Fitting a nanobody to EEF1A lysine methyltransferase 4

The binding site on EEF1A lysine methyltransferase 4 poses a problem of mixed chemistry. Aromatic and aliphatic side chains, many of them on loops, lie among charged groups and backbone amides. A binder must cover the nonpolar surface while compensating any polar group it removes from water.

Target sequence: MNGTLEIPKDNSRYSDVAYWDARYRQEATYDWLVPYENYAFLLRKHVRQSDRILMLGCGNSPLSELMFRDGFRNVENIDYSAVVIDNMASHCDHCSQMKWHVMDATQLHFPDSSFDVVIEKATLDAMMVRERDPWNLSEATQLQVDLVLREVSRVLRDGGRFVSITFSQPHFRGPLYAKPDFRWSLETHEFGENFHYFYYLMTKGQTLRPEAVFTYRPPVVRRRSHPSRSSESEGEDFLLKISTS

Starting nanobody (VHH): EVQLLESGGGEVQPGGSLRLSCAASGFTEDIFFKSWYRQAPGKQREWVSTITFDGGTNYAESVKGRFTISRDNAKNTLYLQMSSLRAEDTAVYYCATATDLRGPPTDPAARNYWGQGTLVTVKP

Predicted structure:
């Protein structure tokens, strides 16, 4: 009774395009994860209004439209769902400078060094939600994430920035982002009042600091495990597992 | 059929402790957030705590340091350990899940599965 969607009974459908196309046919725009006003101050600090911006995995989020109204006019949106791209292009036709592309983030159809900024909000979370084994990240998921990040690094100009907005803790995201092969630095910003979110900033061409290269905690016997202060569990917590395979 | 069933509510003295459980069954989707909410008499339902799929935990300021959210993935069970209970903690406690990222974890309108609730009463 969520009003907009029937929940499928078959797990095999959650990862396919047909499932997501059906969901997007039923939904209008929705502000995924966290409203723009909660992190807009960080975007204004790191993104210039003249920048060419790629919105990676735009979905039905109003983020690009809100950024457009905030003066960031040169935005290109991609998603692999043709349904959501068509819906959002129609919804935002008053923002005629924005572009909308059906595209797989693992194979970006853009030249090297063609964007000043790439932004993703919650797209990587959706790619990784099945990783529940802290002992092993699946090879398939790790490969898919690496392919996306290589393409993001490729399309960013030197000095360009990748912004990743998520609920996911630095312990989990650090090892994915902090690889020398991507040729970018990694900064972590935390925001939010009651629920804490993370804003990861990667700047192409800056030196990755050694302490950021590997923050992965190795698998251990079952004990309470959490990153830094963002995990405020006390007492009878079960072990936190990071899914790998 | 998706089901969430809370248990462990009851009466307790101020300063006491309770452990709530939420048994989950019938899920065919991956779950991004597992959350506890509560609703005191005459009040709006309010967010208490969330554990994300990667194990991150977050707490409302009013319960931080007193409540602990945890899970047992083998049993498909979510827990809320409550300690140092106060009269203001009297409420019906609900577990809820999100199988997508529509809206903040703190927004009850964005949750797509709910349990029926368990009553916690803190008596003088």
């Amino acid at each position: 009774m969520n009003g907009t969607l029937e929940i499928p009974k078959d797990n095999s459908r959650y990862s396919d395009v047909a499932y997501w196309d059906a969901r997007y046919r039923q939904e209008a725009t929705y502000d995924w994860l966290v409203p723009y006003e909660n992190y807009a101050f960080l975007l204004r600090k790191h993104v210039r209004q003249s920048d060419r911006i790629l919105m990676l995995g735009c979905g039905n989020s109003p983020l690009s439209e809100l950024m457009f109204r905030d003066g960031f006019r040169n935005v290109e949106n991609i998603d692999y769902s043709a349904v959501v791209i068509d819906n959002m292009a129609s919804h935002c036709d008053h923002c005629s400078q924005m572009k909308w592309h059906v595209m797989d983030a693992t194979q970006l159809h853009f030249p090297d060094s063609s964007f000043d900024v790439v932004i993703e909000k919650a797209t990587l979370d959706a790619m990784m939600v099945r990783e529940r084994d802290p002992w092993n990240l699946s090879e398939a998921t790790q490969l898919q994430v690496d392919l996306v990040l290589r393409e993001v690094s490729r399309v960013l100009r030197d000095g360009g920035r990748f912004v990743s907005i998520t609920f996911s803790q630095p312990h989990f995201r650090g090892p994915l982002y902090a690889k020398p092969d991507f040729r970018w630095s990694l900064e972590t910003h935390e925001f939010g009042e009651n629920f804490h979110y993370f804003y990861y900033l990667m700047t192409k061409g800056q030196t990755l600091r050694p302490e950021a290269v590997f923050t992965y905690r190795p698998p251990v016997v079952r004990r309470r495990s959490h990153p830094s202060r963002s995990s405020e569990s006390e007492g009878e917590d079960f072990l936190l597992k990071i899914s790998t395979s | 059929e998706v089901q969430l069933l809370e248990s462990g509510g009851g009466e307790v003295q101020p300063g006491g402790s309770l452990r709530l459980s939420c048994a989950a069954s019938g899920f065919t989707e991956d779950i991004f957030f597992k959350s506890w909410y509560r609703q005191a008499p005459g009040k709006q339902r309010e967010w208490v705590s969330t554990i994300t799929f990667d194990g991150g935990t977050n707490y409302a300021e009013s319960v931080k340091g007193r409540f602990t959210i945890s899970r047992d993935n083998a049993k498909n069970t979510l827990y809320l350990q409550m300690s140092s209970l106060r009269a203001e903690d009297t409420a019906v406690y609900y577990c809820a899940t999100a199988t997508d990222l529509r809206g903040p974890p703190t927004d009850p309108a964005a949750r797509n599965y709910w349990g029926q609730g368990t009553l916690v009463t803190v008596k003088p």

Residues are numbered sequentially along each chain, not by an antibody convention. All structures and binding effects are computed estimates that await experimental confirmation.

Initially, the binder's CDR1 lies against target Val129 and its neighbors, CDR2 reaches target Phe167 and Phe195, and CDR3 meets target Arg23 and Trp32. Each variant is made from, and compared with, the best design so far, called the template.

1. The predicted effect of p.Asp30Pro/p.Phe53Tyr on binding is an improvement. In CDR1, Pro30 keeps the aspartate's contacts with target Val129 and Arg130 but forfeits the salt bridge to Arg130. In CDR2, Tyr53 preserves the packing against target Met128, Val129 and Phe167 and adds a hydrogen bond to Asp125. The binder shifts, and its Glu29 loses a hydrogen bond to target Tyr19. The new hydroxyl may outweigh these losses, although neither mutation is tested alone. Both enter the template.

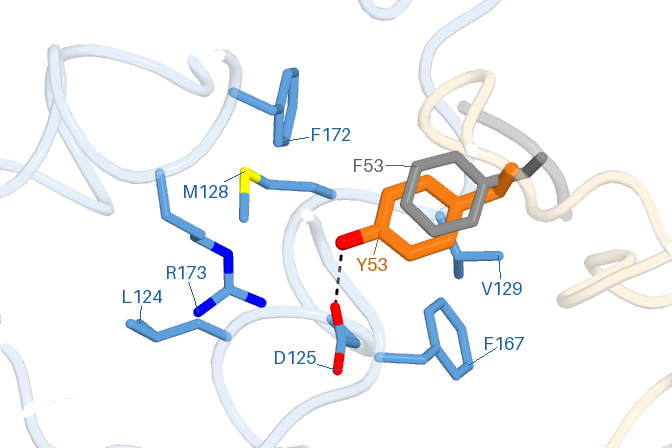
The p.Phe53Tyr site, with the old side chain gray, the new one orange, and target residues including Asp125, Met128 and Phe167 blue. These views use one predicted model apiece and draw its polar contacts as dashes; only those that persist from model to model count as bonds in the text.

2. Against the template, p.Asp54Ser/p.Leu101Trp loses heavily on predicted affinity. Asp54 in CDR2 hydrogen-bonds to target Ser168 and the Gln169 backbone, while Leu101 in CDR3 nestles against target Trp32, Leu33 and Phe167. The variant cannot be placed reliably. Serine may be too short, tryptophan too bulky, or both. Neither is kept.

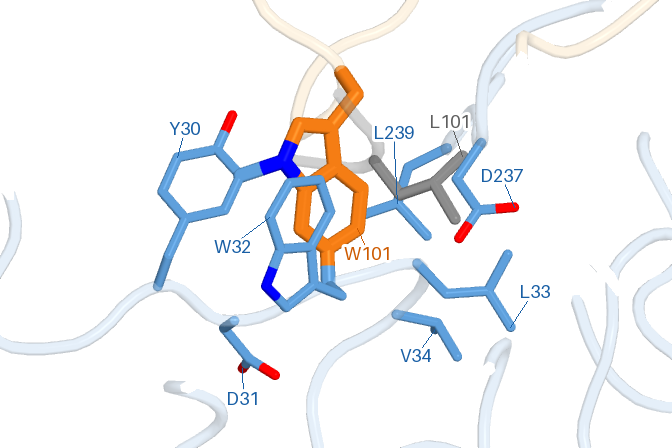
Mutation p.Leu101Trp beside target Trp32, Leu33 and Val34.

3. In the model, p.Arg102Gln seems to hurt binding severely. Arg102 in CDR3 sits near the like charge of target Arg23, yet forms a salt bridge with target Glu27 and rests against Tyr30. No dependable binding geometry emerges with glutamine, suggesting that arginine's charge or reach is worth more than relief of the repulsion. Arginine stays.

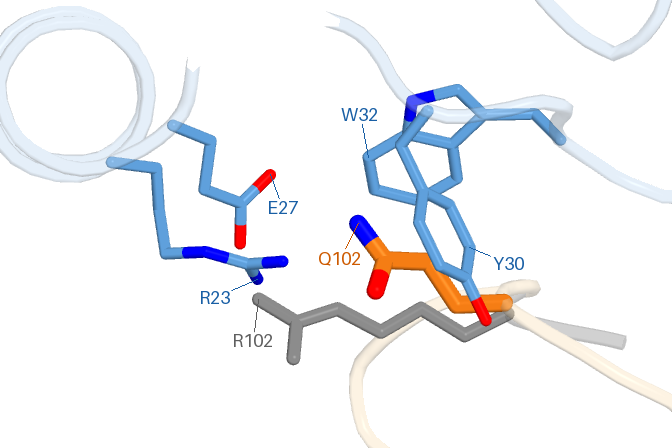
Mutation p.Arg102Gln, overlaid on the template's pose, with target Arg23, Glu27 and Tyr30.

4. Binding is computed for p.Pro104Met, which helps. Pro104 in CDR3 only grazes target Leu33 and Tyr197, whereas methionine packs against target Pro35. As the binder resettles, its Gly103 and Glu61 gain backbone hydrogen bonds to target Asp31 and Asn194, respectively. Binder Arg102 meets target Trp32, while binder Leu101 loses its packing with target Leu33. A longer, flexible nonpolar side chain plausibly reaches this patch better. The variant becomes the template.

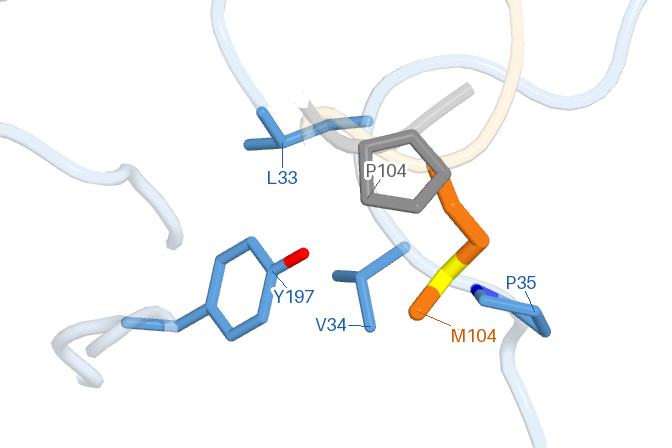
Mutation p.Pro104Met among target Leu33, Val34, Pro35 and Tyr197.

5. In the modelled complex, p.Pro108Val binds far less favorably than the template. Pro108 in CDR3 has no persistent target contact, and the variant's placement is uncertain, so contacts do not explain the loss. Proline's ring may hold the loop in a useful shape. The template is unchanged.

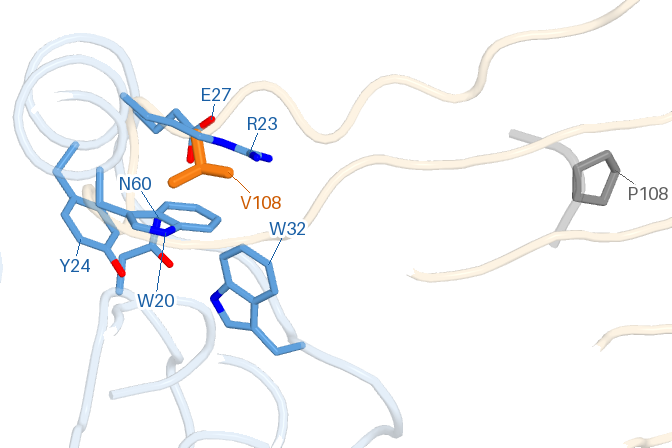
Mutation p.Pro108Val, overlaid on the template's pose, with target Arg23, Glu27 and Trp32.

6. The expected effect of p.Phe32Asp is a large impairment. Phe32 in CDR1 covers target Asp125, Ala126 and Val129, and the variant yields no trustworthy arrangement. Aspartate probably removes useful nonpolar surface while bringing a negative charge toward the target's carboxylate. Phenylalanine is retained.

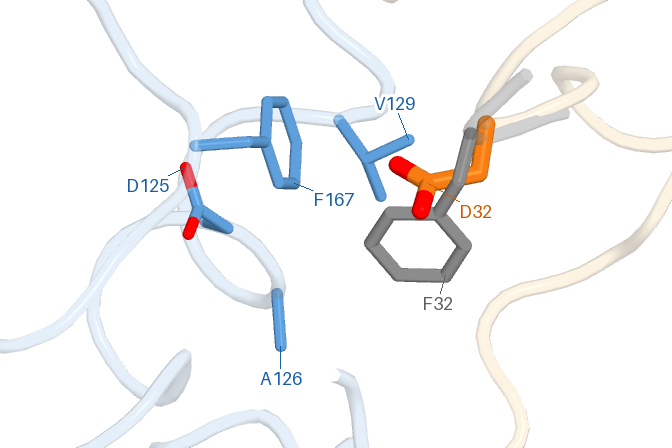
Mutation p.Phe32Asp, overlaid on the template's pose, with target Asp125, Ala126 and Val129.

7. Against the template, p.Lys34Thr wins on predicted affinity. Neither side chain at this CDR1 position engages the target steadily. The binder moves, bringing its Met104 against target Tyr197, while binder Phe33, Gly103 and Pro105 lose contacts with target Phe195, Asp31 and Leu33, respectively. The benefit is presumably indirect, since this exchange does not clearly account for it. Thr34 joins the template.

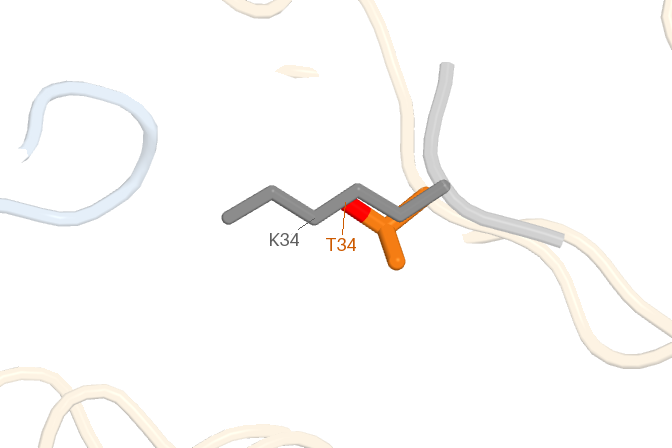
Mutation p.Lys34Thr, with no target residue near enough to draw.

8. The pair p.Ile31Val/p.Arg111Tyr seems to help computed binding. In CDR1, valine brushes target Val129 just as isoleucine does, and neither residue at CDR3 position 111 makes lasting contact. A shift brings binder Thr52 against target Phe195, which may contribute, but neither mutation can be credited separately. Both are carried forward.

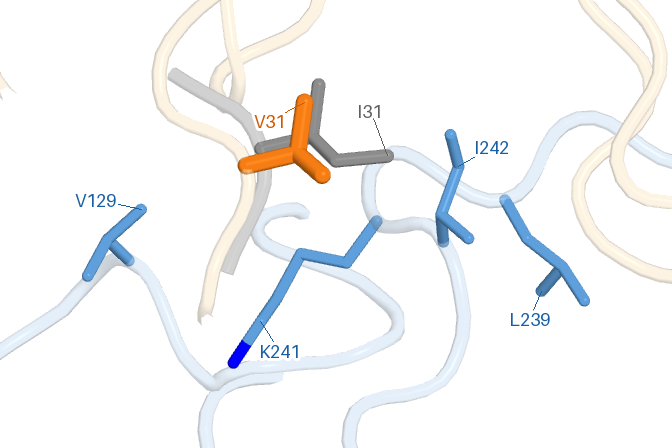
Mutation p.Ile31Val near target Val129, Leu239, Lys241 and Ile242.

9. Binding is computed for p.Met104Pro, which hurts greatly. Met104 now lies against target Val34, Pro35 and Tyr197, whereas the restored proline merely skims target Leu33 and Tyr197. Binder Arg102 gains a backbone hydrogen bond to target Tyr30 in the shifted complex, apparently too little compensation. Together with variant 4, this reversal supports the value of nonpolar reach here. Methionine stays.

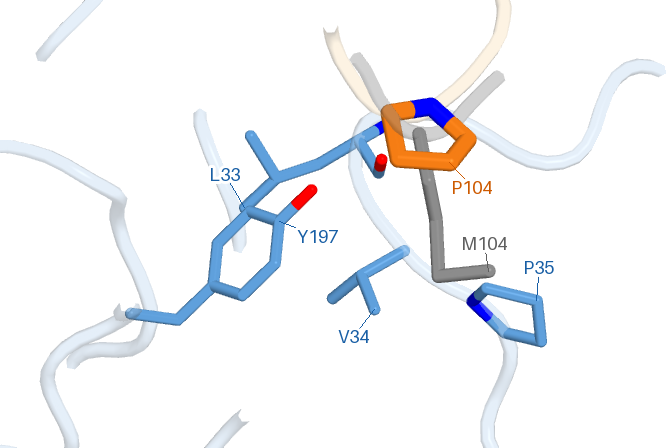
Mutation p.Met104Pro beside target Leu33, Val34, Pro35 and Tyr197.

10. In the modelled complex, p.Leu101Val/p.Thr106Val binds much less favorably than the template. In CDR3, Val101 keeps leucine's contacts with target Trp32 and Phe167 and the backbone hydrogen bond to Leu33, but no longer packs against Leu33. Binder position 106 stays marginal, near target Phe195. Binder Met104 leaves target Tyr197, although binder Arg102 regains its salt bridge to target Glu27. Val101 may underfill its space, but Val106 could share responsibility. Both are discarded.

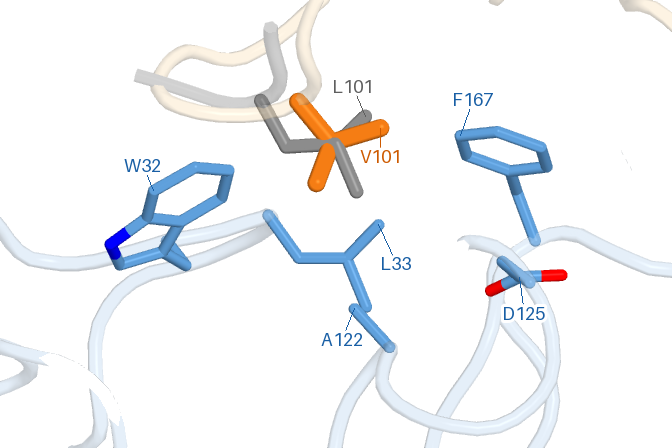
Mutation p.Leu101Val with target Trp32, Leu33 and Phe167.

11. For p.Asn58Ser, the prediction is a large impairment. Asn58 in CDR2 lies against target Phe195 and hydrogen-bonds to the His196 backbone. Serine keeps the packing but loses the bond, and the binder shifts. The shorter side chain probably cannot span the distance, so polarity alone is insufficient. The template keeps asparagine.

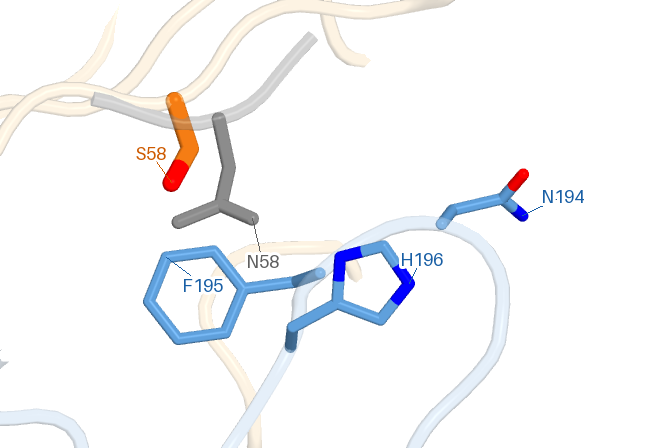
Mutation p.Asn58Ser beside target Asn194, Phe195 and His196.

12. Against the template, p.Phe32Asp/p.Asp100Thr loses badly on predicted affinity. Besides removing the CDR1 ring from target Asp125, Ala126 and Val129, it replaces a CDR3 aspartate that forms a salt bridge with target Arg23 and touches Trp32. No reliable complex emerges. Because p.Phe32Asp alone is so damaging in variant 6, this result says little about threonine. Neither mutation is adopted.

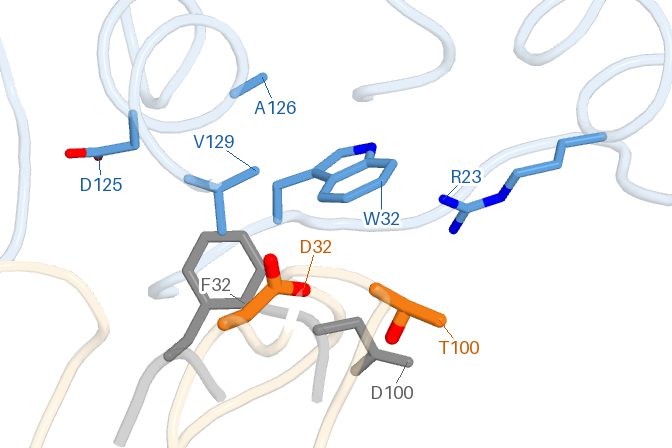
Mutations p.Phe32Asp/p.Asp100Thr with target Arg23, Trp32, Asp125 and Val129.

13. In the model, p.Asn58Thr/p.Tyr59Lys seems to hurt binding severely. In CDR2, Thr58 still meets target Phe195 but bonds to the backbone of Asn194 instead of His196. Lys59 forms a salt bridge with target Glu236, where tyrosine only grazes target Asn194. Binder Trp47 and Met104 lose packing with target Phe195 and Val34, respectively. As in variant 11, the missing His196 bond is a plausible cause, though lysine's effect is not isolated. The template stands.

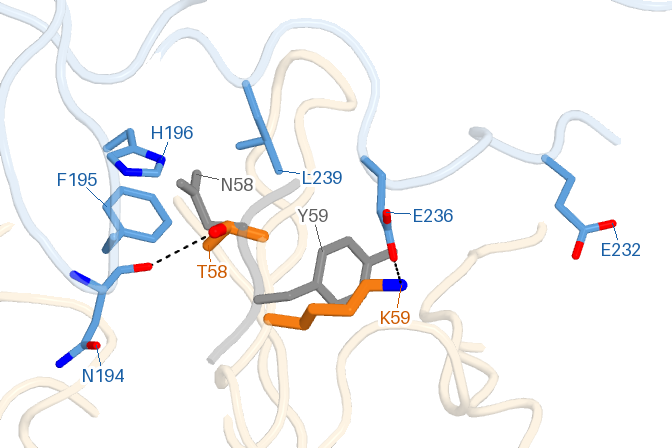
Mutations p.Asn58Thr/p.Tyr59Lys near target Asn194, Phe195, His196 and Glu236.

14. Binding is computed for p.Tyr53Trp/p.Pro105Phe, which hurts greatly. Tyr53 in CDR2 combines ring packing with a hydrogen bond to target Asp125, and Pro105 in CDR3 rests on target Phe195. The variant's contacts cannot be assigned with confidence. Crowding, loss of the hydroxyl or a loosened loop could each be responsible. Both mutations are dropped.

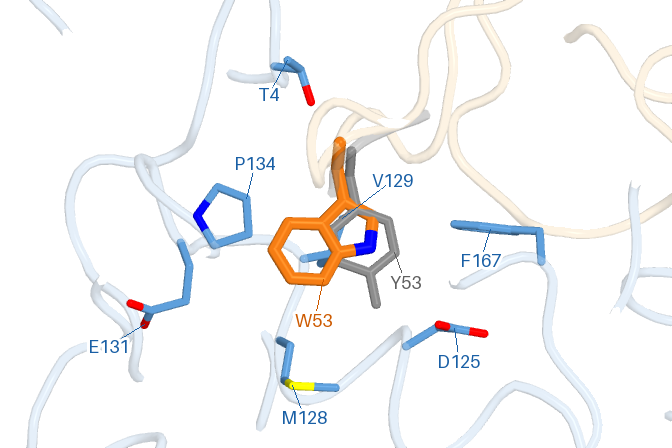
Mutation p.Tyr53Trp among target Asp125, Met128, Val129 and Phe167.

15. In the modelled complex, p.Gly55Ile/p.Gly56Glu binds far less favorably than the template. These CDR2 glycines make little or no contact, whereas Ile55 reaches target Pro134, Phe172 and Thr244, and Glu56 meets target Gln169. However, the binder shifts, its Asp100 approaches the like charge of target Glu27, and its Trp47 leaves target Phe195. The glycines may permit a turn that larger residues distort, so added contact need not be a gain. They remain in place.

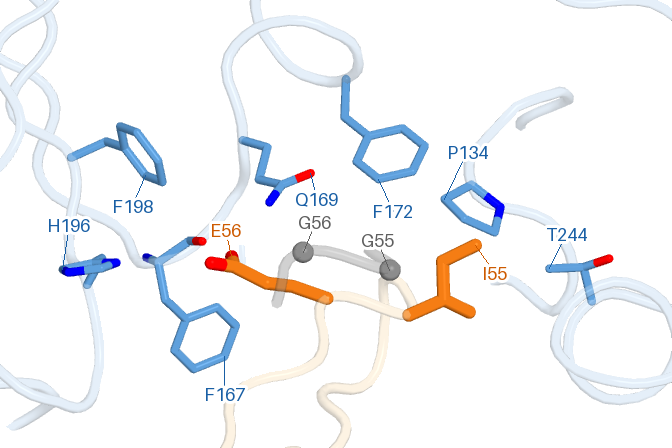
Mutations p.Gly55Ile/p.Gly56Glu with target Pro134, Gln169, Phe172 and Thr244.

The best design is variant 8, carrying p.Asp30Pro/p.Ile31Val/p.Lys34Thr/p.Phe53Tyr/p.Pro104Met/p.Arg111Tyr. It is predicted to bind far better than the starting nanobody, with a confidently modelled interface.

Final sequence: EVQLLESGGGEVQPGGSLRLSCAASGFTEPVFFTSWYRQAPGKQREWVSTITYDGGTNYAESVKGRFTISRDNAKNTLYLQMSSLRAEDTAVYYCATATDLRGMPTDPAAYNYWGQGTLVTVKP

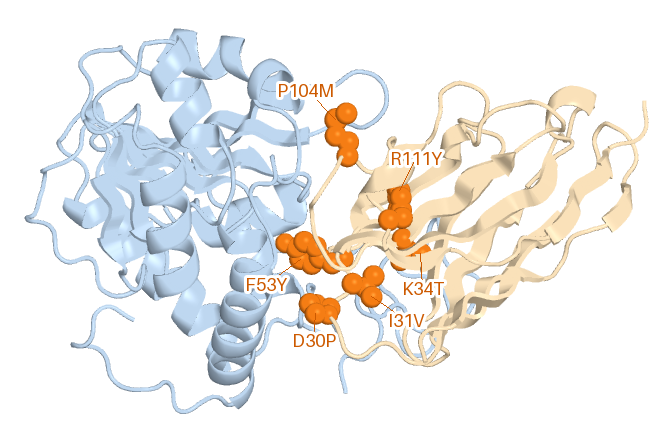
The final complex, with the target pale blue, the binder pale orange, and side chains that differ from the start as orange spheres.

The predictions favor a binder that covers the target's nonpolar patches with appropriately sized side chains. Binder Phe32 and Tyr53 supply rings beside target Val129, Leu101 fits against target Trp32, Leu33 and Phe167, and Met104 extends to target Val34, Pro35 and Tyr197. Binder Trp47, Thr50, Thr52 and Pro105 gather around target Phe195, while framework Arg71 and Asn73 meet target Leu240.

The favored polar groups have specific partners: the binder's Tyr53 hydroxyl with target Asp125, its Asn58 amide with the target His196 backbone, and its Asp54 and Asp100 carboxylates with target Ser168 and Arg23. Of these, only position 58 is tested alone. Single mutations also favor arginine over glutamine at binder position 102 and threonine over lysine at 34.

On the binder, the predictions disfavor an acid at 32, a shorter side chain at 58, proline at 104 and valine in place of Pro108. Paired mutations warn, less specifically, against resizing Leu101, enlarging Tyr53 and Pro105, or replacing Gly55 and Gly56. They favor adding contacts only where existing hydrogen bonds and loop shapes are not sacrificed for too little return.